# Designing a minibinder against a CENP-V/GFA domain

The target is a CENP-V/GFA domain-containing protein from Actinomycetes.

Target sequence: MSTSGTELRSGGCLCGKIKFTVVGEPDYPHTCSCPHCQKLSGGPMMSWVSFPLVGLVWTGASGTPSWYYTFEGETKRGFCPSCGSQLCALDDGGDTIAITLSALDEATDLIPVNQSFRGDAVTWLPQVSDTRHSVVG

Starting binder: GKEYLERLNEIVNEVVEELNFEPTKESERLYTKALRFYLSLFKKDEEVAEKFLDALEKQLETSLENGDDPQVKQIAPLIQAYIAAAEIIASQ

Here is the predicted structure of the unmutated complex.
Amino acid sequence: MSTSGTELRSGGCLCGKIKFTVVGEPDYPHTCSCPHCQKLSGGPMMSWVSFPLVGLVWTGASGTPSWYYTFEGETKRGFCPSCGSQLCALDDGGDTIAITLSALDEATDLIPVNQSFRGDAVTWLPQVSDTRHSVVG
Amino acid sequence: GKEYLERLNEIVNEVVEELNFEPTKESERLYTKALRFYLSLFKKDEEVAEKFLDALEKQLETSLENGDDPQVKQIAPLIQAYIAAAEIIASQ
């Protein structure tokens, strides 16, 4: 199981029209229960991991995803307009891109280490522990 | 090889010139970040670096075929940075 950041990973949307290749150190796999993630996914959370922006290329025949600004001029969500898959989040001028874990073809090694906006989560959602600062023992 | 990168460089330079691609703060930031990233990637794993260039090149071709100028403008500085990184590595 490799976590070195030299691994080339691939992913895409459900219908295959939007695809990507990414290299670089994966950072901060986590879930998010904010209202935007709930509304956009239709579920109680979304899952994310970040990569260097310069290490990602959109490789599908349809090019880049469609974008929706959740915060106008600041943060946008990338999705496939043909099938609706939510793929990524990107800040204008940012150096990293957040990719949904489910958009990656293989992500079993990317275990969530936190749940953001846990106070907005529905009560029936099992919580994800914050293990970023956990002390074993 | 070297001949392949020279051909790719010619293609990218023609595309930049034809699109009247002017440097912006964002494109200069992308180039700088990409150059540092690709130098590191080459040192860690040359095979992965080459596979990533293949993906960049394919997407440049697709973007040109589709007339997707915004995507071309995002990719071109990345390829220029890759070529620069490869030249630096080859000079060592």

Every structure and binding outcome here is a computed prediction, not a measurement.

## Helices 2 and 3 and the target's strands

Problem: What happens when the binder changes arginine 29 to leucine, valine 48 to alanine and alanine 55 to glycine?

Solution: The predicted effect is strongly negative, with no reliable binding pose. Originally, helix 2's Arg29 forms a salt bridge with target Asp95, while helix 3's Val48 meets target Thr6 and Leu8, and Ala55 meets Thr21. Lost charge, lost bulk or glycine's flexibility could each contribute.

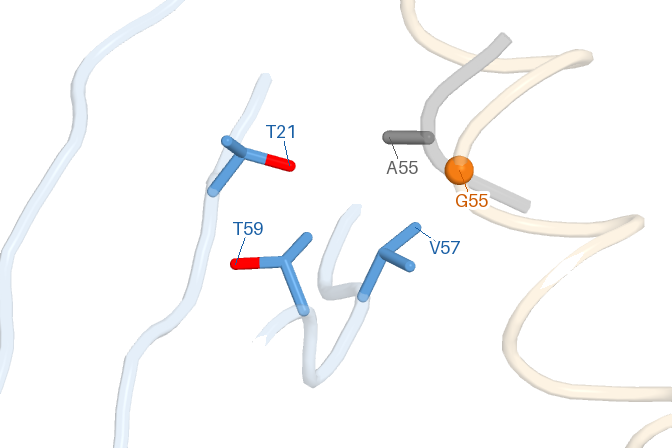
Alanine 55 to glycine near target Thr21, Val57 and Thr59, with the old side chain gray, the new orange and the target blue. In every panel, a dashed line is a polar contact in that particular model; the discussion ignores those that don't recur across predictions.

Problem: What does phenylalanine 37 to methionine do in helix 2?

Solution: The predicted effect is neutral, so the starting design remains the running best. Phe37 covers target Val23, Gly24, Pro52, Val54 and Gly55. Methionine keeps all but Gly24, suggesting that a flexible hydrophobic chain can stand in for the ring.

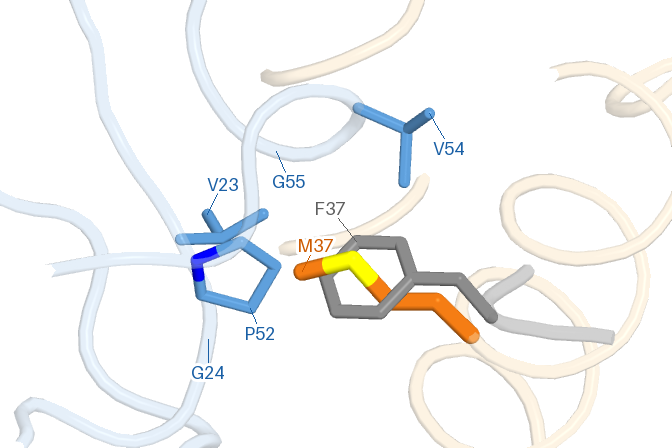
Phenylalanine 37 to methionine beside target Val23, Pro52 and Val54.

Problem: How does glutamine 59 to leucine fare in helix 3?

Solution: This replacement has a negative predicted effect. Gln59 rests against target Val57 and Trp58 and hydrogen-bonds to the Trp58 backbone. Leucine, lacking a polar tip, keeps only Val57, and that reduced reach may explain the cost.

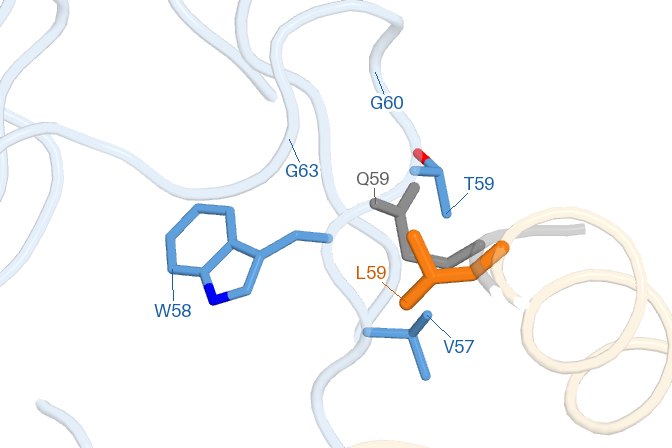
Glutamine 59 to leucine near target Val57 and Trp58.

Problem: What follows from lysine 51 to leucine, phenylalanine 52 to serine and glutamine 71 to methionine?

Solution: The predicted effect is heavily negative, and the binder finds no dependable placement. Lys51 only grazes target Leu8, and helix 4's Gln71 meets Thr64, but Phe52 spans Val23, Gly55, Leu56 and Val57. Small, polar serine may leave that greasy patch uncovered, though it is not tested alone.

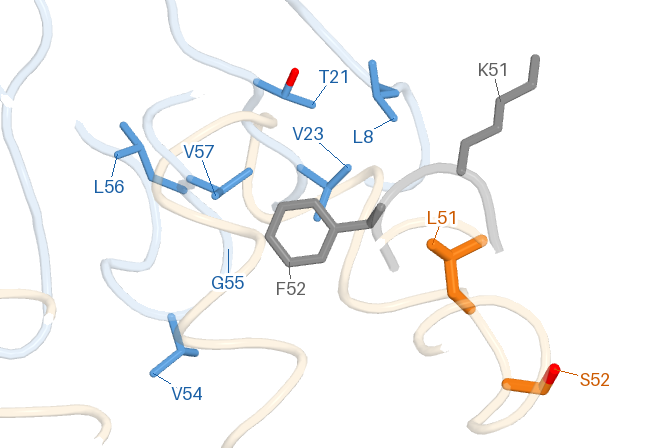
Phenylalanine 52 to serine and lysine 51 to leucine, overlaid on the earlier pose near target Leu8, Val23 and Val57.

Problem: What about arginine 29 to histidine, phenylalanine 52 to tryptophan and alanine 55 to glutamate?

Solution: Together they have a large negative predicted effect, leaving the pose uncertain. Tryptophan may crowd the patch around target Val23, glutamate brings charge to the small Thr21 contact, and histidine is unlikely to keep the Asp95 salt bridge. Their shares cannot be separated.

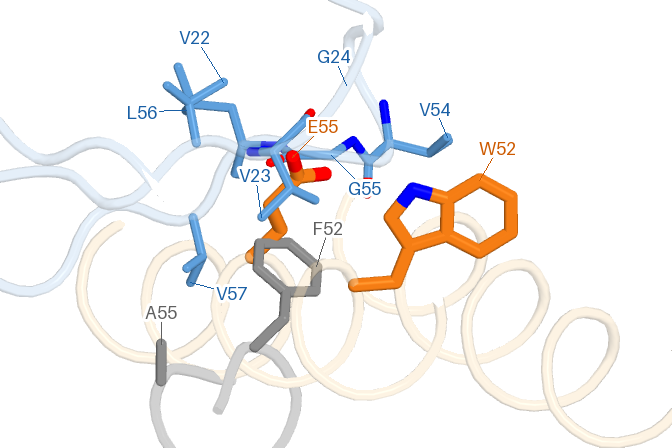
Phenylalanine 52 to tryptophan and alanine 55 to glutamate, overlaid on the earlier pose near target Val23 and Val57.

## Helix 2 and the target's loops

Problem: How does the binder respond to arginine 29 to phenylalanine, lysine 33 to glutamine and aspartate 45 to tyrosine?

Solution: The predicted effect is sharply negative, and no trustworthy complex emerges. Arg29 and Lys33 both pair with target Asp95, while Asp45, in the loop after helix 2, touches Thr6. The trial removes those charges and adds bulky rings, so the cause is unclear.

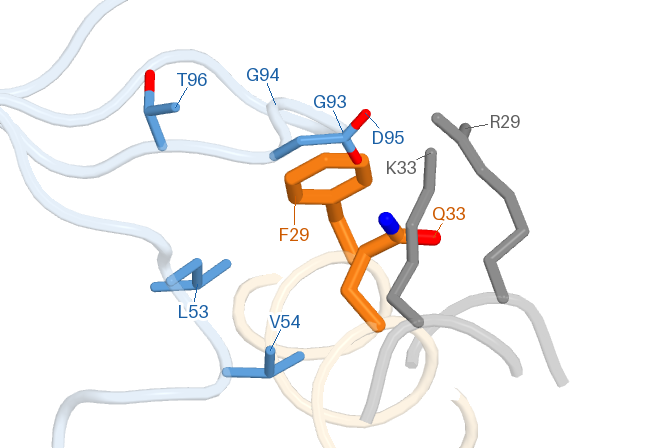
Arginine 29 to phenylalanine and lysine 33 to glutamine, overlaid on the earlier pose near target Gly93 and Asp95.

Problem: What comes of phenylalanine 37 to histidine, lysine 44 to tyrosine and valine 48 to asparagine?

Solution: The combination is strongly negative in the prediction, with no settled pose. Lys44 and Val48 normally lie against target Thr6. Histidine and asparagine put polar groups where Phe37 and Val48 covered hydrophobic target side chains, a plausible but unisolated cause.

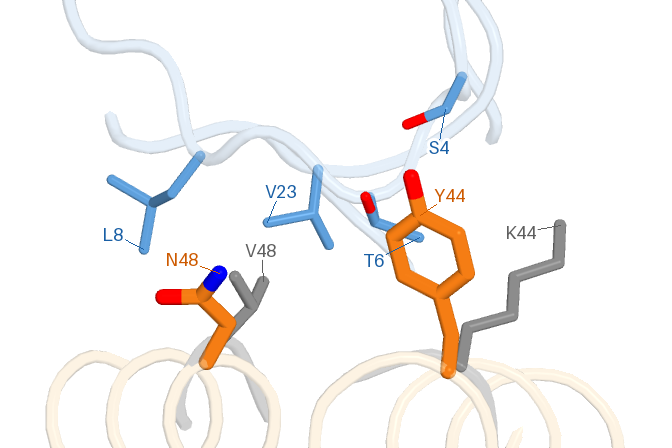
Lysine 44 to tyrosine and valine 48 to asparagine, overlaid on the earlier pose near target Thr6 and Leu8.

Problem: What is the effect of leucine 30 to isoleucine, alanine 34 to leucine and leucine 78 to alanine?

Solution: The predicted effect is steeply negative, and the docking becomes unreliable. Ala34 and helix 4's Leu78 press against target Val54, which Leu30 brushes. All stay nonpolar, so shape may be the trouble, either at the interface or within the binder's fold.

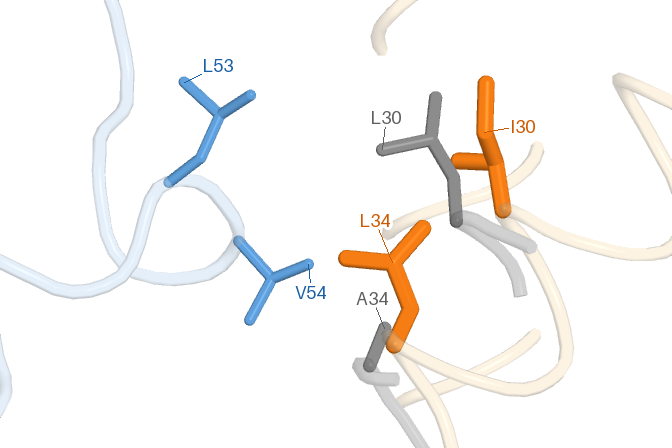
Alanine 34 to leucine and leucine 30 to isoleucine near target Leu53 and Val54.

Problem: What results from lysine 33 to tryptophan, alanine 34 to methionine and lysine 51 to isoleucine?

Solution: A large negative effect is predicted, without a credible pose. Lys33 loses the charge that pairs with target Asp95, and methionine may overfill Ala34's space against Val54. Lys51 contributes little contact, but no replacement can be singled out.

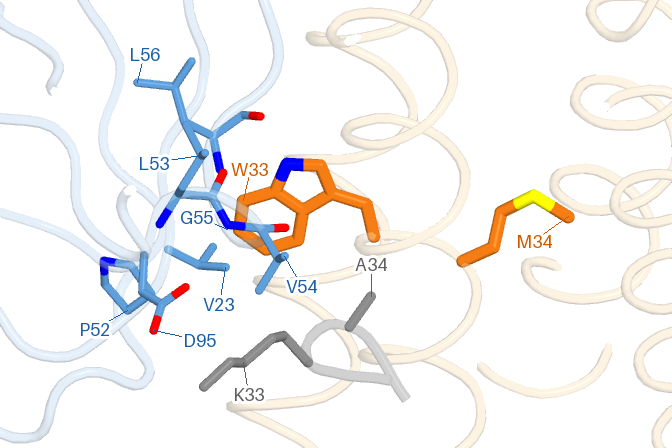
Lysine 33 to tryptophan and alanine 34 to methionine, overlaid on the earlier pose near target Val54 and Asp95.

## The surface around target Thr21 and Val57

Problem: What does alanine 55 to isoleucine do in helix 3?

Solution: The predicted effect is positive, and this becomes the running best. Isoleucine keeps alanine's contact with target Thr21. Elsewhere, Phe52 gains target Leu8, Gln59 gains Thr59, and Gln71 hydrogen-bonds to the Trp58 backbone. The larger hydrophobic side chain may seat the helix more snugly.

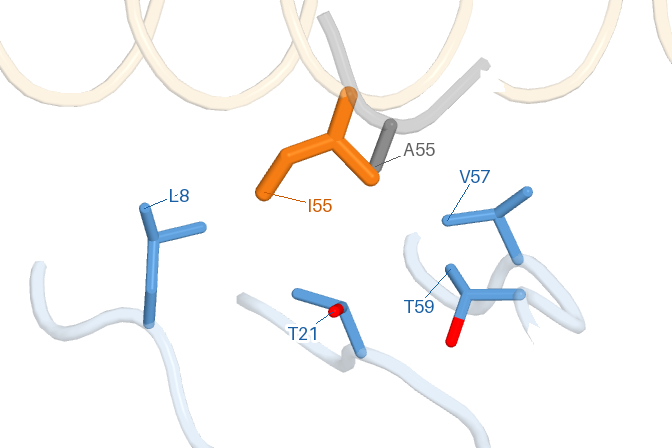
Alanine 55 to isoleucine near target Leu8, Thr21 and Val57.

Problem: With Ile55 in place, how do phenylalanine 37 to valine, leucine 56 to glutamate and glutamine 59 to tyrosine fare?

Solution: Their predicted effect is strongly negative, leaving no convincing pose. Valine may be too short for Phe37's patch, glutamate puts charge where Leu56 meets target Val57, and tyrosine adds bulk at Gln59's site along Val57 to Thr59. Any could matter.

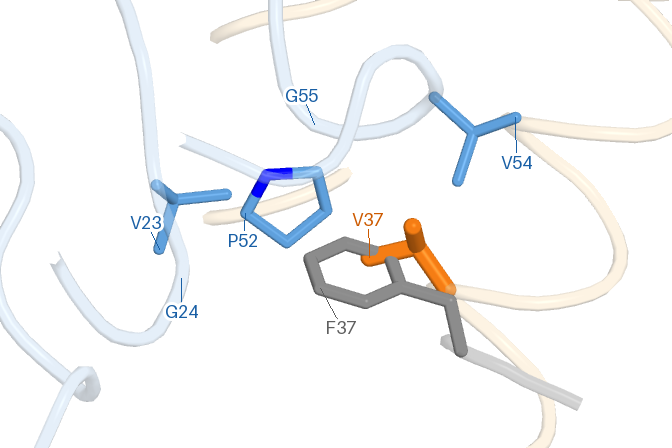
Phenylalanine 37 to valine, overlaid on the earlier pose near target Val23, Pro52 and Val54.

Problem: What happens with lysine 33 to alanine, glutamine 59 to asparagine and glutamine 74 to valine?

Solution: The prediction shows a large negative effect and no secure placement. Alanine cannot pair with target Asp95, and asparagine shortens Gln59's reach along the target strand. Helix 4's Gln74 only skims Thr64, though valine could disturb the helix itself.

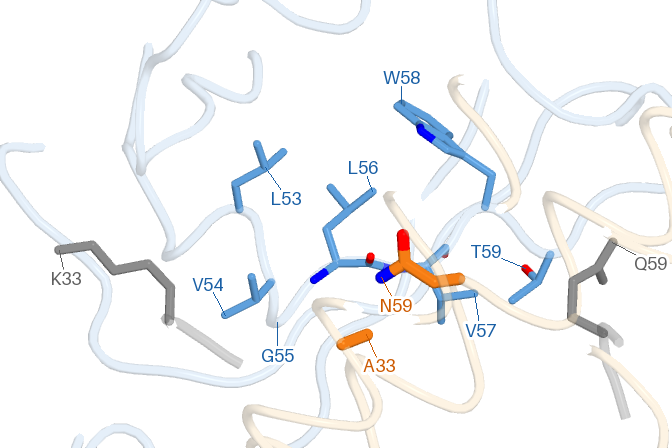
Glutamine 59 to asparagine and lysine 33 to alanine, overlaid on the earlier pose near target Val57 and Trp58.

Problem: And lysine 33 to proline, glutamine 59 to glutamate and leucine 78 to histidine?

Solution: The predicted effect is severely negative, with the pose unresolved. Proline drops the salt bridge to target Asp95 and tends to break helices. Glutamate adds charge beside Trp58, and histidine adds polarity against Val54. Each is a possible culprit.

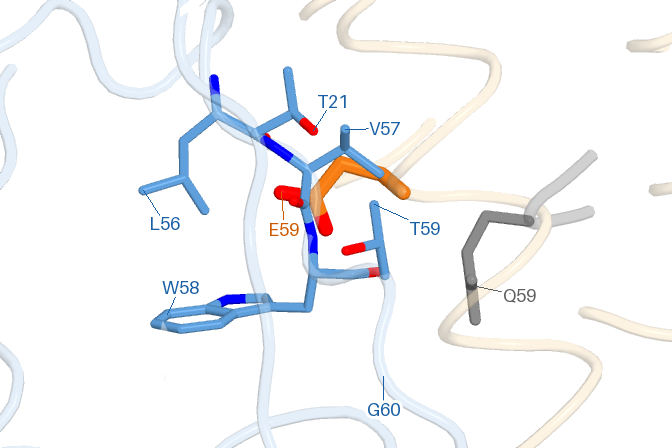
Glutamine 59 to glutamate, overlaid on the earlier pose near target Val57, Trp58 and Thr59.

Problem: What do leucine 30 to methionine, lysine 33 to asparagine and phenylalanine 52 to leucine do together?

Solution: Their predicted effect is positive, and all are carried into the running best. Met30 still only brushes target Val54, Asn33 trades the Asp95 salt bridge for a hydrogen bond, and Leu52 narrows phenylalanine's broad footprint to Val23.

The neighbors adjust too. Leu41 gains target Thr6, Ile55 gains Val57, and Val48 shifts from Leu8 to Val23, while Phe37 loses Gly24 and Tyr38 loses its hydrogen bond to the Val54 backbone. The smaller leucine may let the helices settle differently, but the credit belongs to the set.

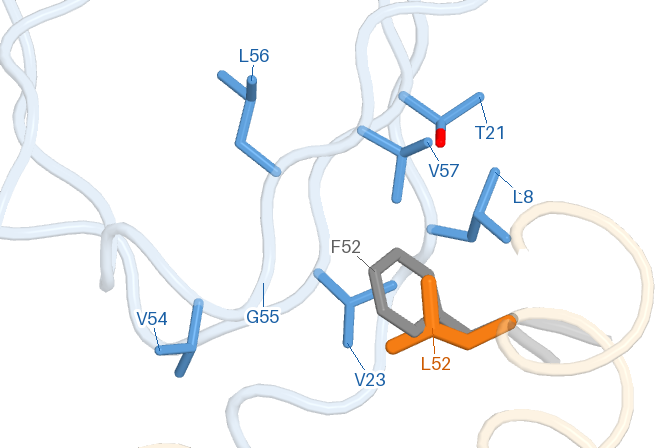
Phenylalanine 52 to leucine near target Leu8, Val23 and Val57.

## The hydrophobic center and its polar rim

Problem: How does leucine 56 to methionine perform in helix 3?

Solution: The predicted effect is negligible, and the running best stays. Leucine packs against target Val57, whereas methionine merely grazes it, suggesting that this contact has some slack.

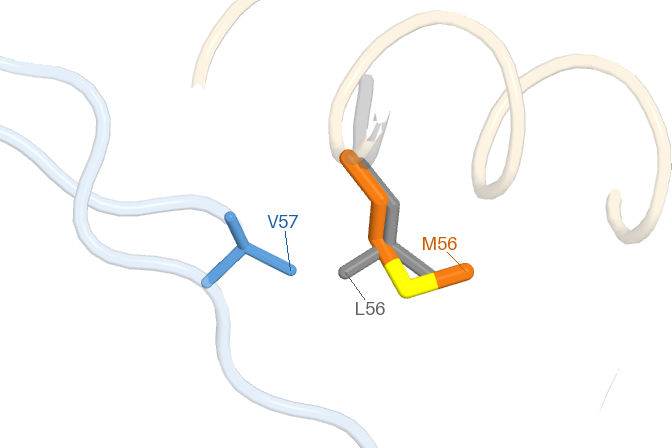
Leucine 56 to methionine beside target Val57.

Problem: What about phenylalanine 37 to isoleucine?

Solution: The predicted effect is strongly negative. Isoleucine keeps target Pro52 but loses Val23, Val54 and Gly55. Binder Asp45, Val48 and Leu56 also lose contacts. Since methionine was tolerated earlier, the position seems to need reach that isoleucine, branched near the backbone, lacks.

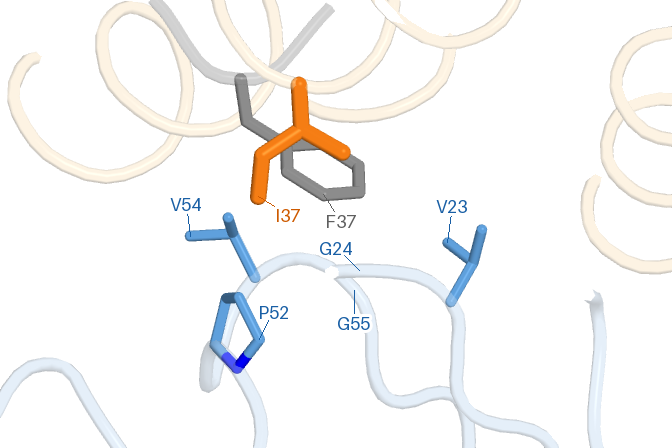
Phenylalanine 37 to isoleucine near target Val23, Pro52 and Val54.

Problem: What does arginine 29 to alanine change?

Solution: The predicted effect is about neutral, so arginine stays. Its salt bridge to target Asp95 and hydrogen bond to the Gly93 backbone vanish, as does Asn33's bond to Asp95. These links appear dispensable here, perhaps because water competes for them.

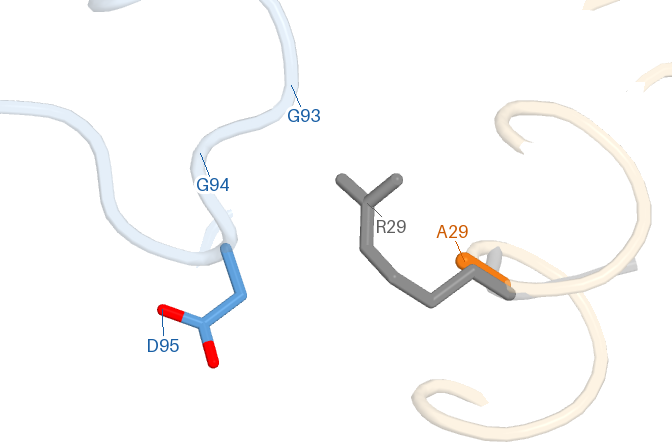
Arginine 29 to alanine near target Gly93 and Asp95.

Problem: How does glutamine 71 to lysine fare in helix 4?

Solution: The prediction is essentially unchanged, and glutamine is kept. Both side chains hydrogen-bond to the backbone of target Trp58, although Gln59 loses its Trp58 contact in the variant. Either long donor seems adequate.

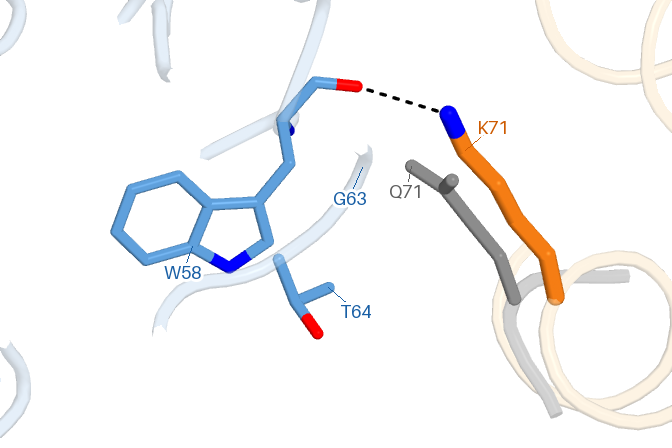
Glutamine 71 to lysine near target Trp58 and Thr64.

## What this target wants

The overall best design carries Met30, Asn33, Leu52 and Ile55. It has a confidently modelled interface and is predicted to bind far better than the start.

Final binder: GKEYLERLNEIVNEVVEELNFEPTKESERMYTNALRFYLSLFKKDEEVAEKLLDILEKQLETSLENGDDPQVKQIAPLIQAYIAAAEIIASQ

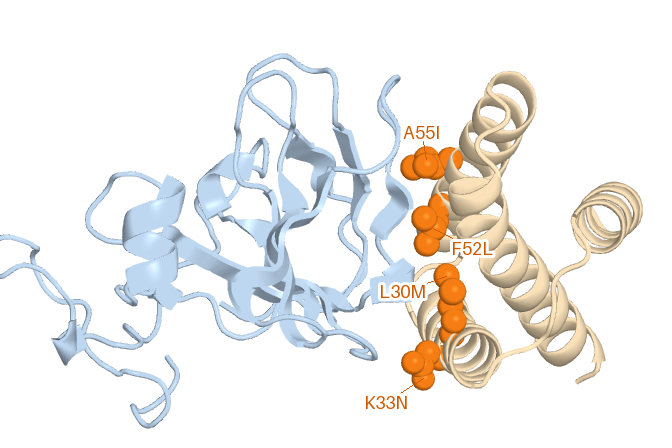
The final complex, with the target pale blue, the binder pale orange and side chains that differ from the start as orange spheres.

The predictions favor well-fitted hydrophobic cover over target Thr21, Val23, Pro52, Val54 and Val57. Binder position 37 wants a far-reaching side chain, phenylalanine or methionine, and position 55 prefers isoleucine to alanine. Leu52 works alongside Met30 and Asn33, and position 56 accepts leucine or methionine. Ala34 and Leu78 against target Val54, and Leu41 and Val48 against Val23, complete the patch, though none is tested alone.

At the rim, the predictions favor glutamine over leucine at binder position 59 and accept glutamine or lysine at 71 for the target's Trp58 backbone. Salt bridges to target Asp95 appear optional.

The clearest replacements to avoid are isoleucine at 37 and leucine at 59. Polar or charged groups in the hydrophobic patch, extra bulk at 34 and proline in helix 2 also look risky, although that evidence comes only from combined replacements.